# A minibinder against a YfiR family protein

An exposed leucine on a target helix lay at the center of this binding site, with a hydrophobic patch beside it and charged residues around the rim. The target was a YfiR family protein from Enterobacteriaceae, and the binder was a 69-residue miniprotein. All structures and binding effects described here were computed, not measured.

Target sequence: MLFLMVGPATDKSVRSIVSGIVSYTRWPSLSGQPRLCIYATSHYTHALSGNEGHTELPYTPVIVRNDREALDATCDAVYFWSEPPAKQLELISQYQGRALLLISEQNPECVIGSAFCLIIERGQVRFSVNLDALTRSGVRVNPDVLMLARNKQHG

Starting binder: QDFDLSDFKYYVEAPEDDDIVAELRKRDPNVKLKPGMRVAVMEDSRLRVYEVDENGNLRLIAEAPVGAQ

This is the structural model for those sequences.
Amino acid sequence: MLFLMVGPATDKSVRSIVSGIVSYTRWPSLSGQPRLCIYATSHYTHALSGNEGHTELPYTPVIVRNDREALDATCDAVYFWSEPPAKQLELISQYQGRALLLISEQNPECVIGSAFCLIIERGQVRFSVNLDALTRSGVRVNPDVLMLARNKQHG
Amino acid sequence: QDFDLSDFKYYVEAPEDDDIVAELRKRDPNVKLKPGMRVAVMEDSRLRVYEVDENGNLRLIAEAPVGAQ
């Protein structure tokens, strides 16, 4: 049995899932599109940045190379690659009093910090939700988000 | 009518035989259902919201389609 990661199809799925999560999220004081800060170390930086041309995004992508840049960027959401929970919590503390949506990519330590954790396997993208982290995040998310990664389809 | 995802203490999808508590315990054997807690159940593209009553029973309090086509 061969375990393969499908590149362009997976990229599209990651962008679709992250865009969906953002689209179902409300920031209480935000006017305009949320700023999604994306760590440059992510495998999906290009996909999330809309570098595939003509892609309309429900967020403004901001590429950040390190925690300092993320803190300076006035992010509304952050997409982590595998940053450890301690780094995620540090960022949350800097944004205390501001609503911040955190999304982590395939990180087994995702149980602390991020509200949404992507699970990327065999070209499929699913996610889990940390409801306690979401409650602390200051954002509000429409439950319709739960349909984005279900394998069950209503008509 | 307008629930946000963080309004729920627990989330369950497609419980077998409609046994919500059994499904919760598969994921967390230490589940404690206290009065006032809300449990969201996703099945057949419908979200059902339950609330724990004073006797520890789940009562359906809302239901809506999710991800309209």

That leucine, target L146, initially touched binder L5, Y11 and M42. Nearby, binder D4 and D7 formed salt bridges with target R140. Each round mutated the best binder so far, called the parent, and was judged against it.

## Round 1: V66L

Binder V66, in a loop, rested against target D144 and M147. Predicted affinity rose with leucine, and the mutation was kept. L66 retained both contacts and also reached target P143 and L146, suggesting that the longer side chain covered more of the helix's nonpolar face.

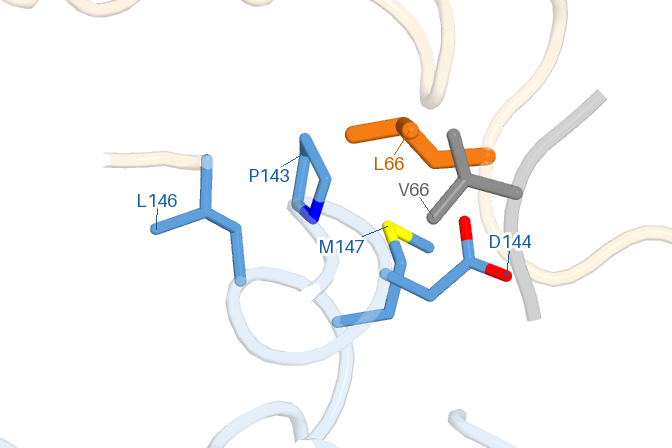
V66L, with the old side chain in gray, the new one in orange, and target P143, D144, L146 and M147 in blue. Only one of the repeated predictions is pictured each time, with dashes for its possible hydrogen bonds; some don't hold up in repeat predictions, and the text doesn't count them.

## Round 2: L5Q and L66Q

Binder L5, in a loop, nestled among target V129, L131, L134, V141 and L146, and shared a backbone hydrogen bond with V141. Binder L66 covered the helix around target P143. The glutamine pair was strongly disfavored by the calculation, and the parent stayed. No reliable complex emerged, perhaps because burying polar amides against nonpolar surfaces is costly.

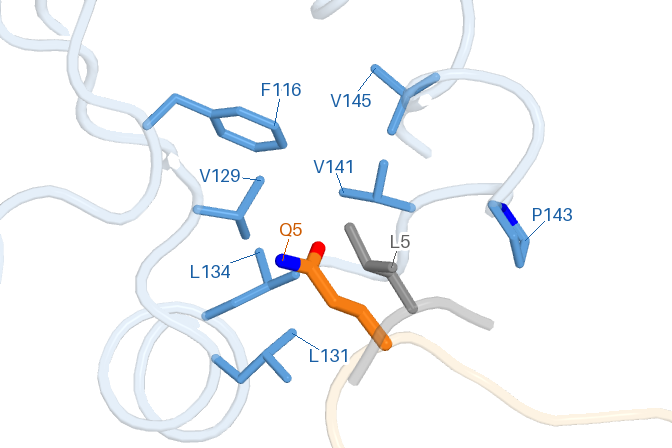
L5Q laid onto the parent's pose, near target F116, V129, L131, L134 and V141.

## Round 3: F8Y and L47V

Binder loop residue F8 grazed target L131 and P143, while L47, on the third strand, leaned on P143. Predicted affinity fell sharply, so both mutations were dropped. The binder could no longer be placed with confidence. Either the added hydroxyl or the shortened aliphatic side chain might have spoiled the fit around P143.

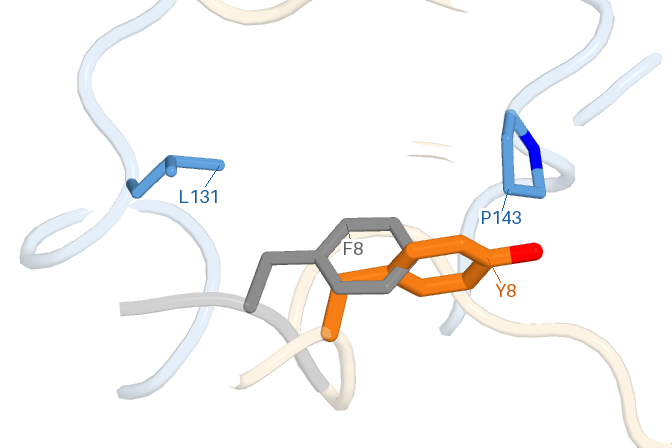
F8Y beside target L131 and P143.

## Round 4: L5Y and L66Y

Tyrosines replaced the binder leucines that contacted the target's hydrophobic patch and adjoining helix. This variant was predicted to bind far more weakly and was set aside. It had no dependable binding pose. A large ring with a polar tip may have fitted poorly at one or both sites.

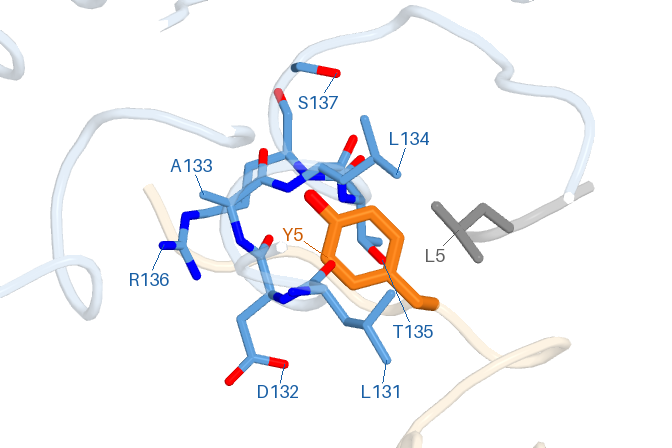
L5Y overlaid on the parent's pose, with target residues L131 through S137.

## Round 5: D7A and K9A

Binder loop residues D7 and K9 formed salt bridges with target R140 and D132, respectively. Trimming both to alanine was expected to hurt greatly, and the parent was retained. The model found no convincing complex. Charge pairing probably helped position this loop, although the two bridges were not tested separately.

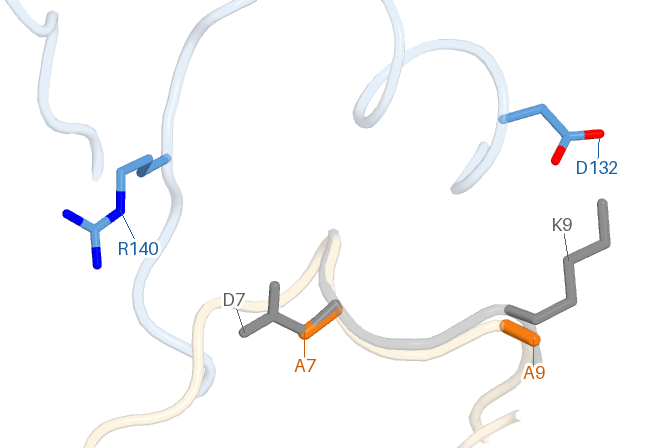
D7A and K9A with target R140 and D132.

## Round 6: L5V and L66M

Binder L5, on the hydrophobic patch, and L66, on the neighboring target helix, were exchanged for other nonpolar residues. The calculation strongly disfavored the pair, so the leucines remained. The bound arrangement became uncertain. Hydrophobicity alone was apparently insufficient: valine has less reach than leucine, and methionine is more flexible.

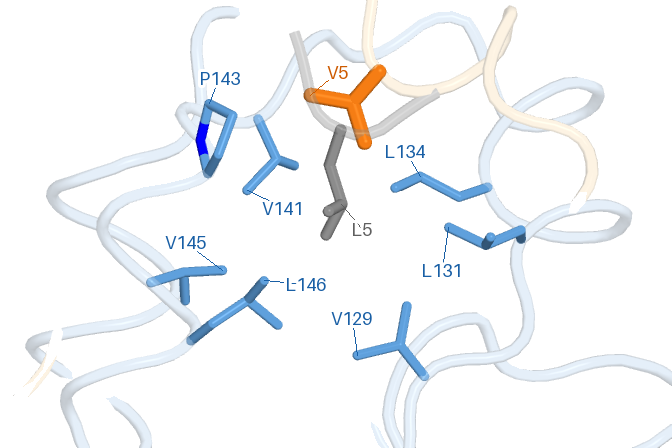
L5V placed on the parent's pose, among target V129, L131, L134, V141 and L146.

## Round 7: M42K and A64R

Binder M42, on the second strand, touched target L146 and M147, whereas A64, on the fourth, had no stable partner. The variant was predicted to bind more tightly and became the parent. K42 lay against target L146 and R150 and donated a hydrogen bond to the L146 backbone. R64 formed a salt bridge with target D144. Either new polar contact could have contributed, but the paired change left the credit unassigned.

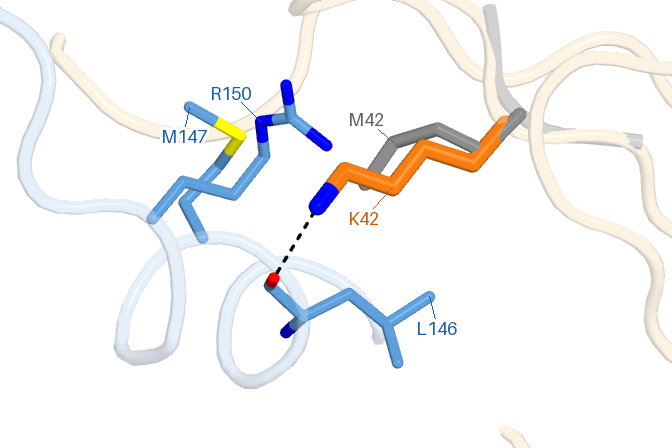
M42K with target L146, M147 and R150.

## Round 8: Y11S and S45D

Binder Y11, on the first strand, pressed against target L146, and loop residue S45 brushed target M147. Predicted affinity fell, and neither mutation was kept. S11 made only slight contact with target L131 and L146, as did D45 with M147 and R150. Binder K42 also lost its hydrogen bond. Reduced packing at position 11 was a plausible cause, though the aspartate could have shared the blame.

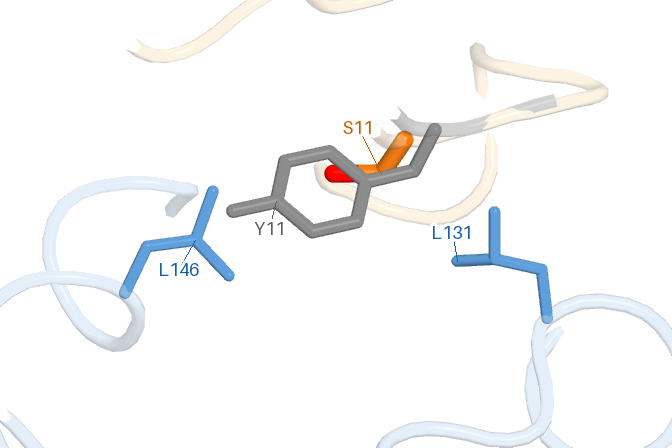
Y11S near target L131 and L146.

## Round 9: A14D and G67S

Both binder positions lay in loops. A14 had no lasting target contact, and the G67 backbone hydrogen-bonded to target D144. The calculation favored this pair, which was carried forward. D14 still lacked a steady partner, S67 kept the backbone bond, and binder K42 lost its hydrogen bond to target L146. These contacts did not explain the gain.

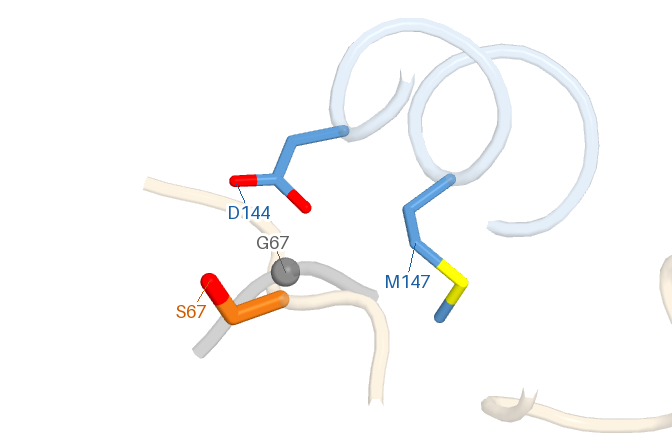
G67S beside target D144 and M147.

## Round 10: K42I and A68S

Binder K42 touched target L146 and sat near the like charge of target R150, while loop residue A68 skimmed target Y24 and M147. Predicted affinity held roughly level, leaving the parent in place. I42 still met L146, and S68 remained peripheral. Elsewhere, binder F8 and Y11 gained contacts with target P143 and V129, respectively, while binder S45 lost its packing against M147. A positive charge at position 42 seemed dispensable.

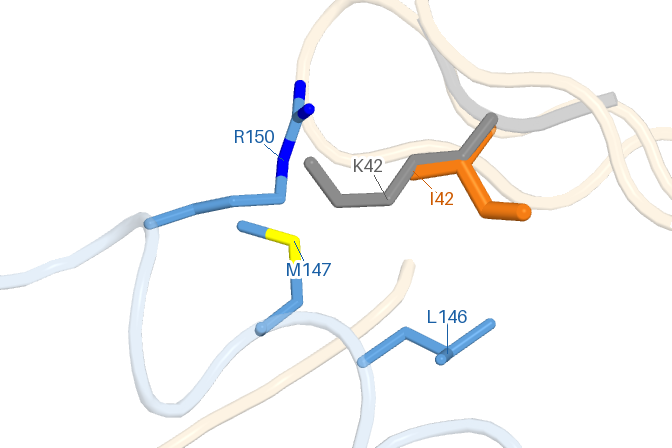
K42I with target L146, M147 and R150.

## Round 11: K9R and K42W

In the parent, binder K9 paired with target D132 and K42 rested on target L146. The mutations were expected to hurt and were discarded. R9 preserved the salt bridge, and W42 lay against target L146 and R150. Binder Y11 shifted from L146 to target V129 and L131, and binder D14 gained a bridge to R150. The bulky tryptophan may have displaced Y11, although an effect of R9 could not be excluded.

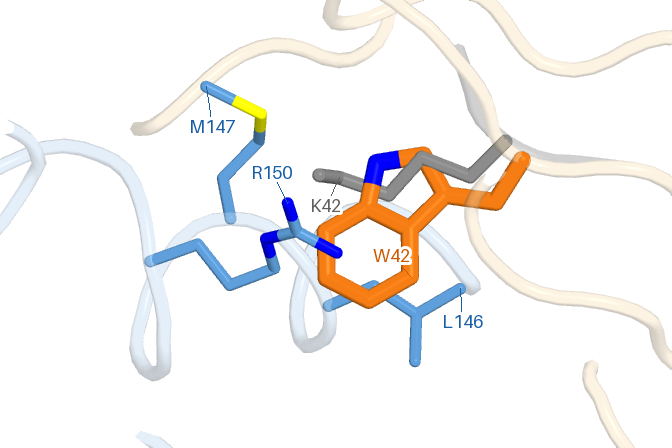
K42W alongside target L146, M147 and R150.

## Round 12: Y10D and R64K

Binder Y10, on the first strand, made glancing contact with target L131. R64 hydrogen-bonded to target N142 and paired with D144. Predicted affinity fell steeply, and the parent stood. No trustworthy pose was obtained. Aspartate is poorly suited to strands and may have disturbed the binder's fold, while lysine might have fitted differently from arginine.

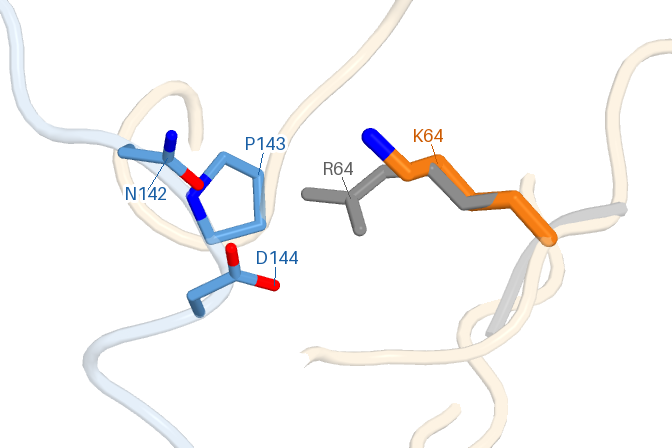
R64K superimposed on the parent's pose, with target N142, P143 and D144.

## Round 13: Y10E and S67R

Binder Y10 lay at the edge of target L131, and S67 held target D144 through its backbone. The calculation showed little preference, so the parent was unchanged. E10 and R67 reproduced those contacts, consistent with a backbone bond that needed no particular side chain. Tolerance of glutamate also suggested that negative charge at position 10 did not by itself explain round 12.

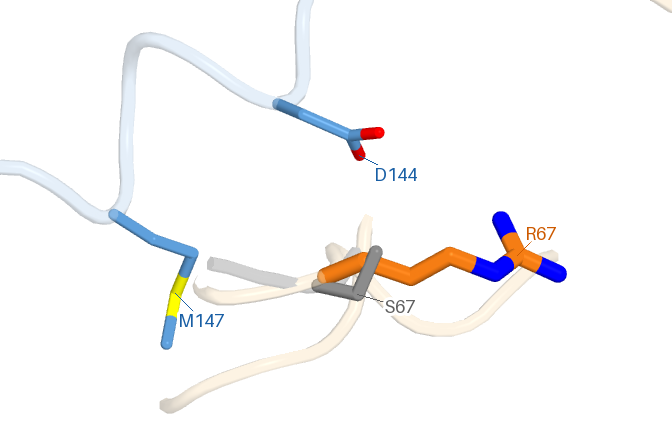
S67R near target D144 and M147.

## Round 14: L5Y and K9L

Binder L5 sat among target V129, L134, V141, P143, V145 and L146, while K9 bridged to target D132. Much weaker binding was predicted, and the variant was dropped. Its placement on the target was unresolved. Crowding by tyrosine, loss of the lysine's charge, or both could have been responsible.

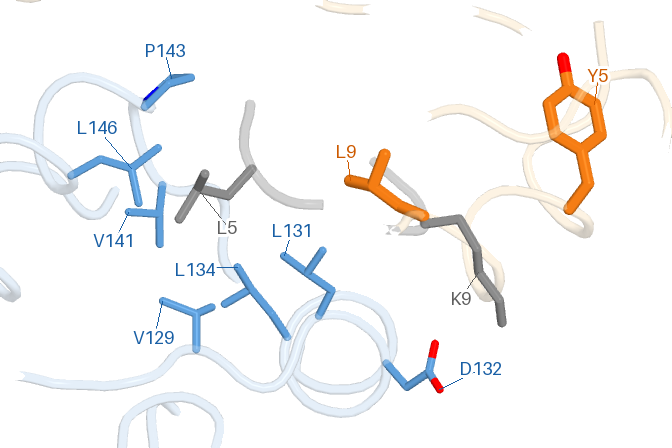
L5Y and K9L laid onto the parent's pose, with target V129, D132, L134, V141 and L146.

## Round 15: A68S

Binder A68 lightly touched target Y24 and M147. Serine left predicted affinity about the same and was not adopted. It made the same marginal contacts, so its hydroxyl apparently added little. This also suggested that K42I had been nearly neutral in round 10.

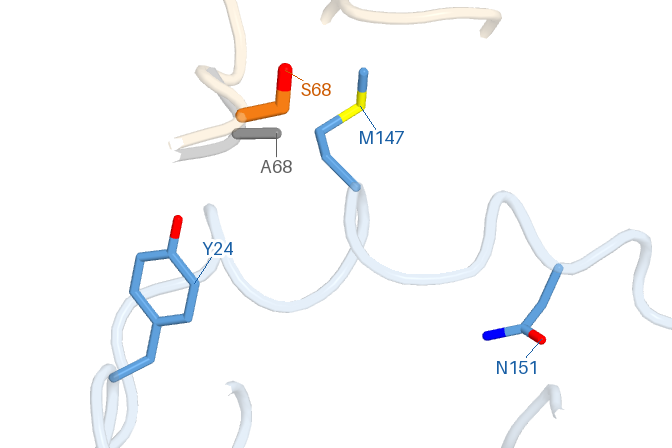
A68S with target Y24, M147 and N151.

## Round 16: Y11I and R64M

Binder Y11 contacted target L146, and R64 engaged target N142 and D144. Together the mutations were expected to help, and both were kept. I11 packed against target L131, L146 and H154 and formed a backbone hydrogen bond with H154. Binder E13 gained a hydrogen bond to H154, R27 reached target Q153, and S67 added a bond to D144. M64 had no steady contact, so the earlier salt bridge was not essential here. Isoleucine favors strands and may have encouraged pairing with the target's terminal strand, but it was not tested alone.

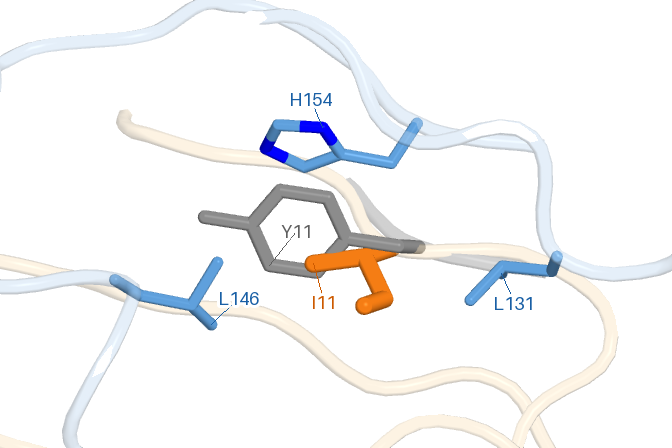
Y11I among target L131, L146 and H154.

## The resulting design

The round 16 variant was the best overall, with predicted binding far stronger than the start's. Relative to that start, it carried Y11I, A14D, M42K, A64M, V66L and G67S.

Final binder: QDFDLSDFKYIVEDPEDDDIVAELRKRDPNVKLKPGMRVAVKEDSRLRVYEVDENGNLRLIAEMPLSAQ

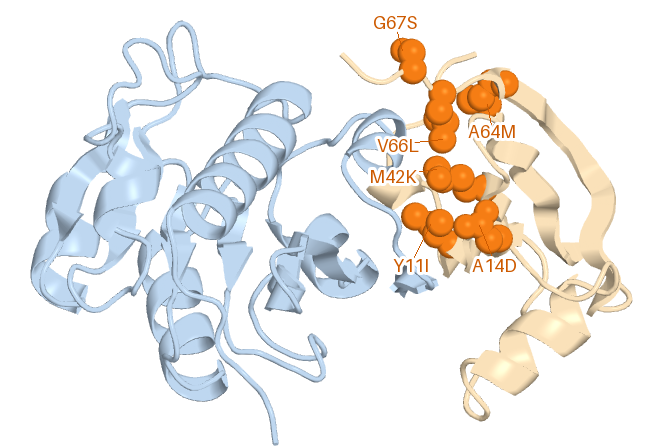
The final complex, with the target in pale blue, the binder in pale orange, and side chains that differ from the start as orange spheres.

## What this target wants from a binder

The predictions favored leucine at binder position 5, seated among target V129, L134, V141 and L146, and leucine at 66, against target P143 and M147. They also favored complementary charges around that core: binder D4 with target R26 and R140, D7 with R140, and K9 with target D132. The preferred design had isoleucine at 11, covering target L146, while the backbones of binder I11 and E13 paired with target H154 and K152. Binder position 42 accepted lysine or isoleucine, and position 67 kept its backbone bond to target D144 with varied side chains.

The calculation disfavored variants with a polar, shorter or aromatic residue at binder position 5, or without the charges of that loop. It also disfavored those carrying tyrosine at 8 with valine at 47, aspartate at 10, serine at 11, or tryptophan at 42. All of these came from paired mutations, so each warning applied most firmly to the combination tested.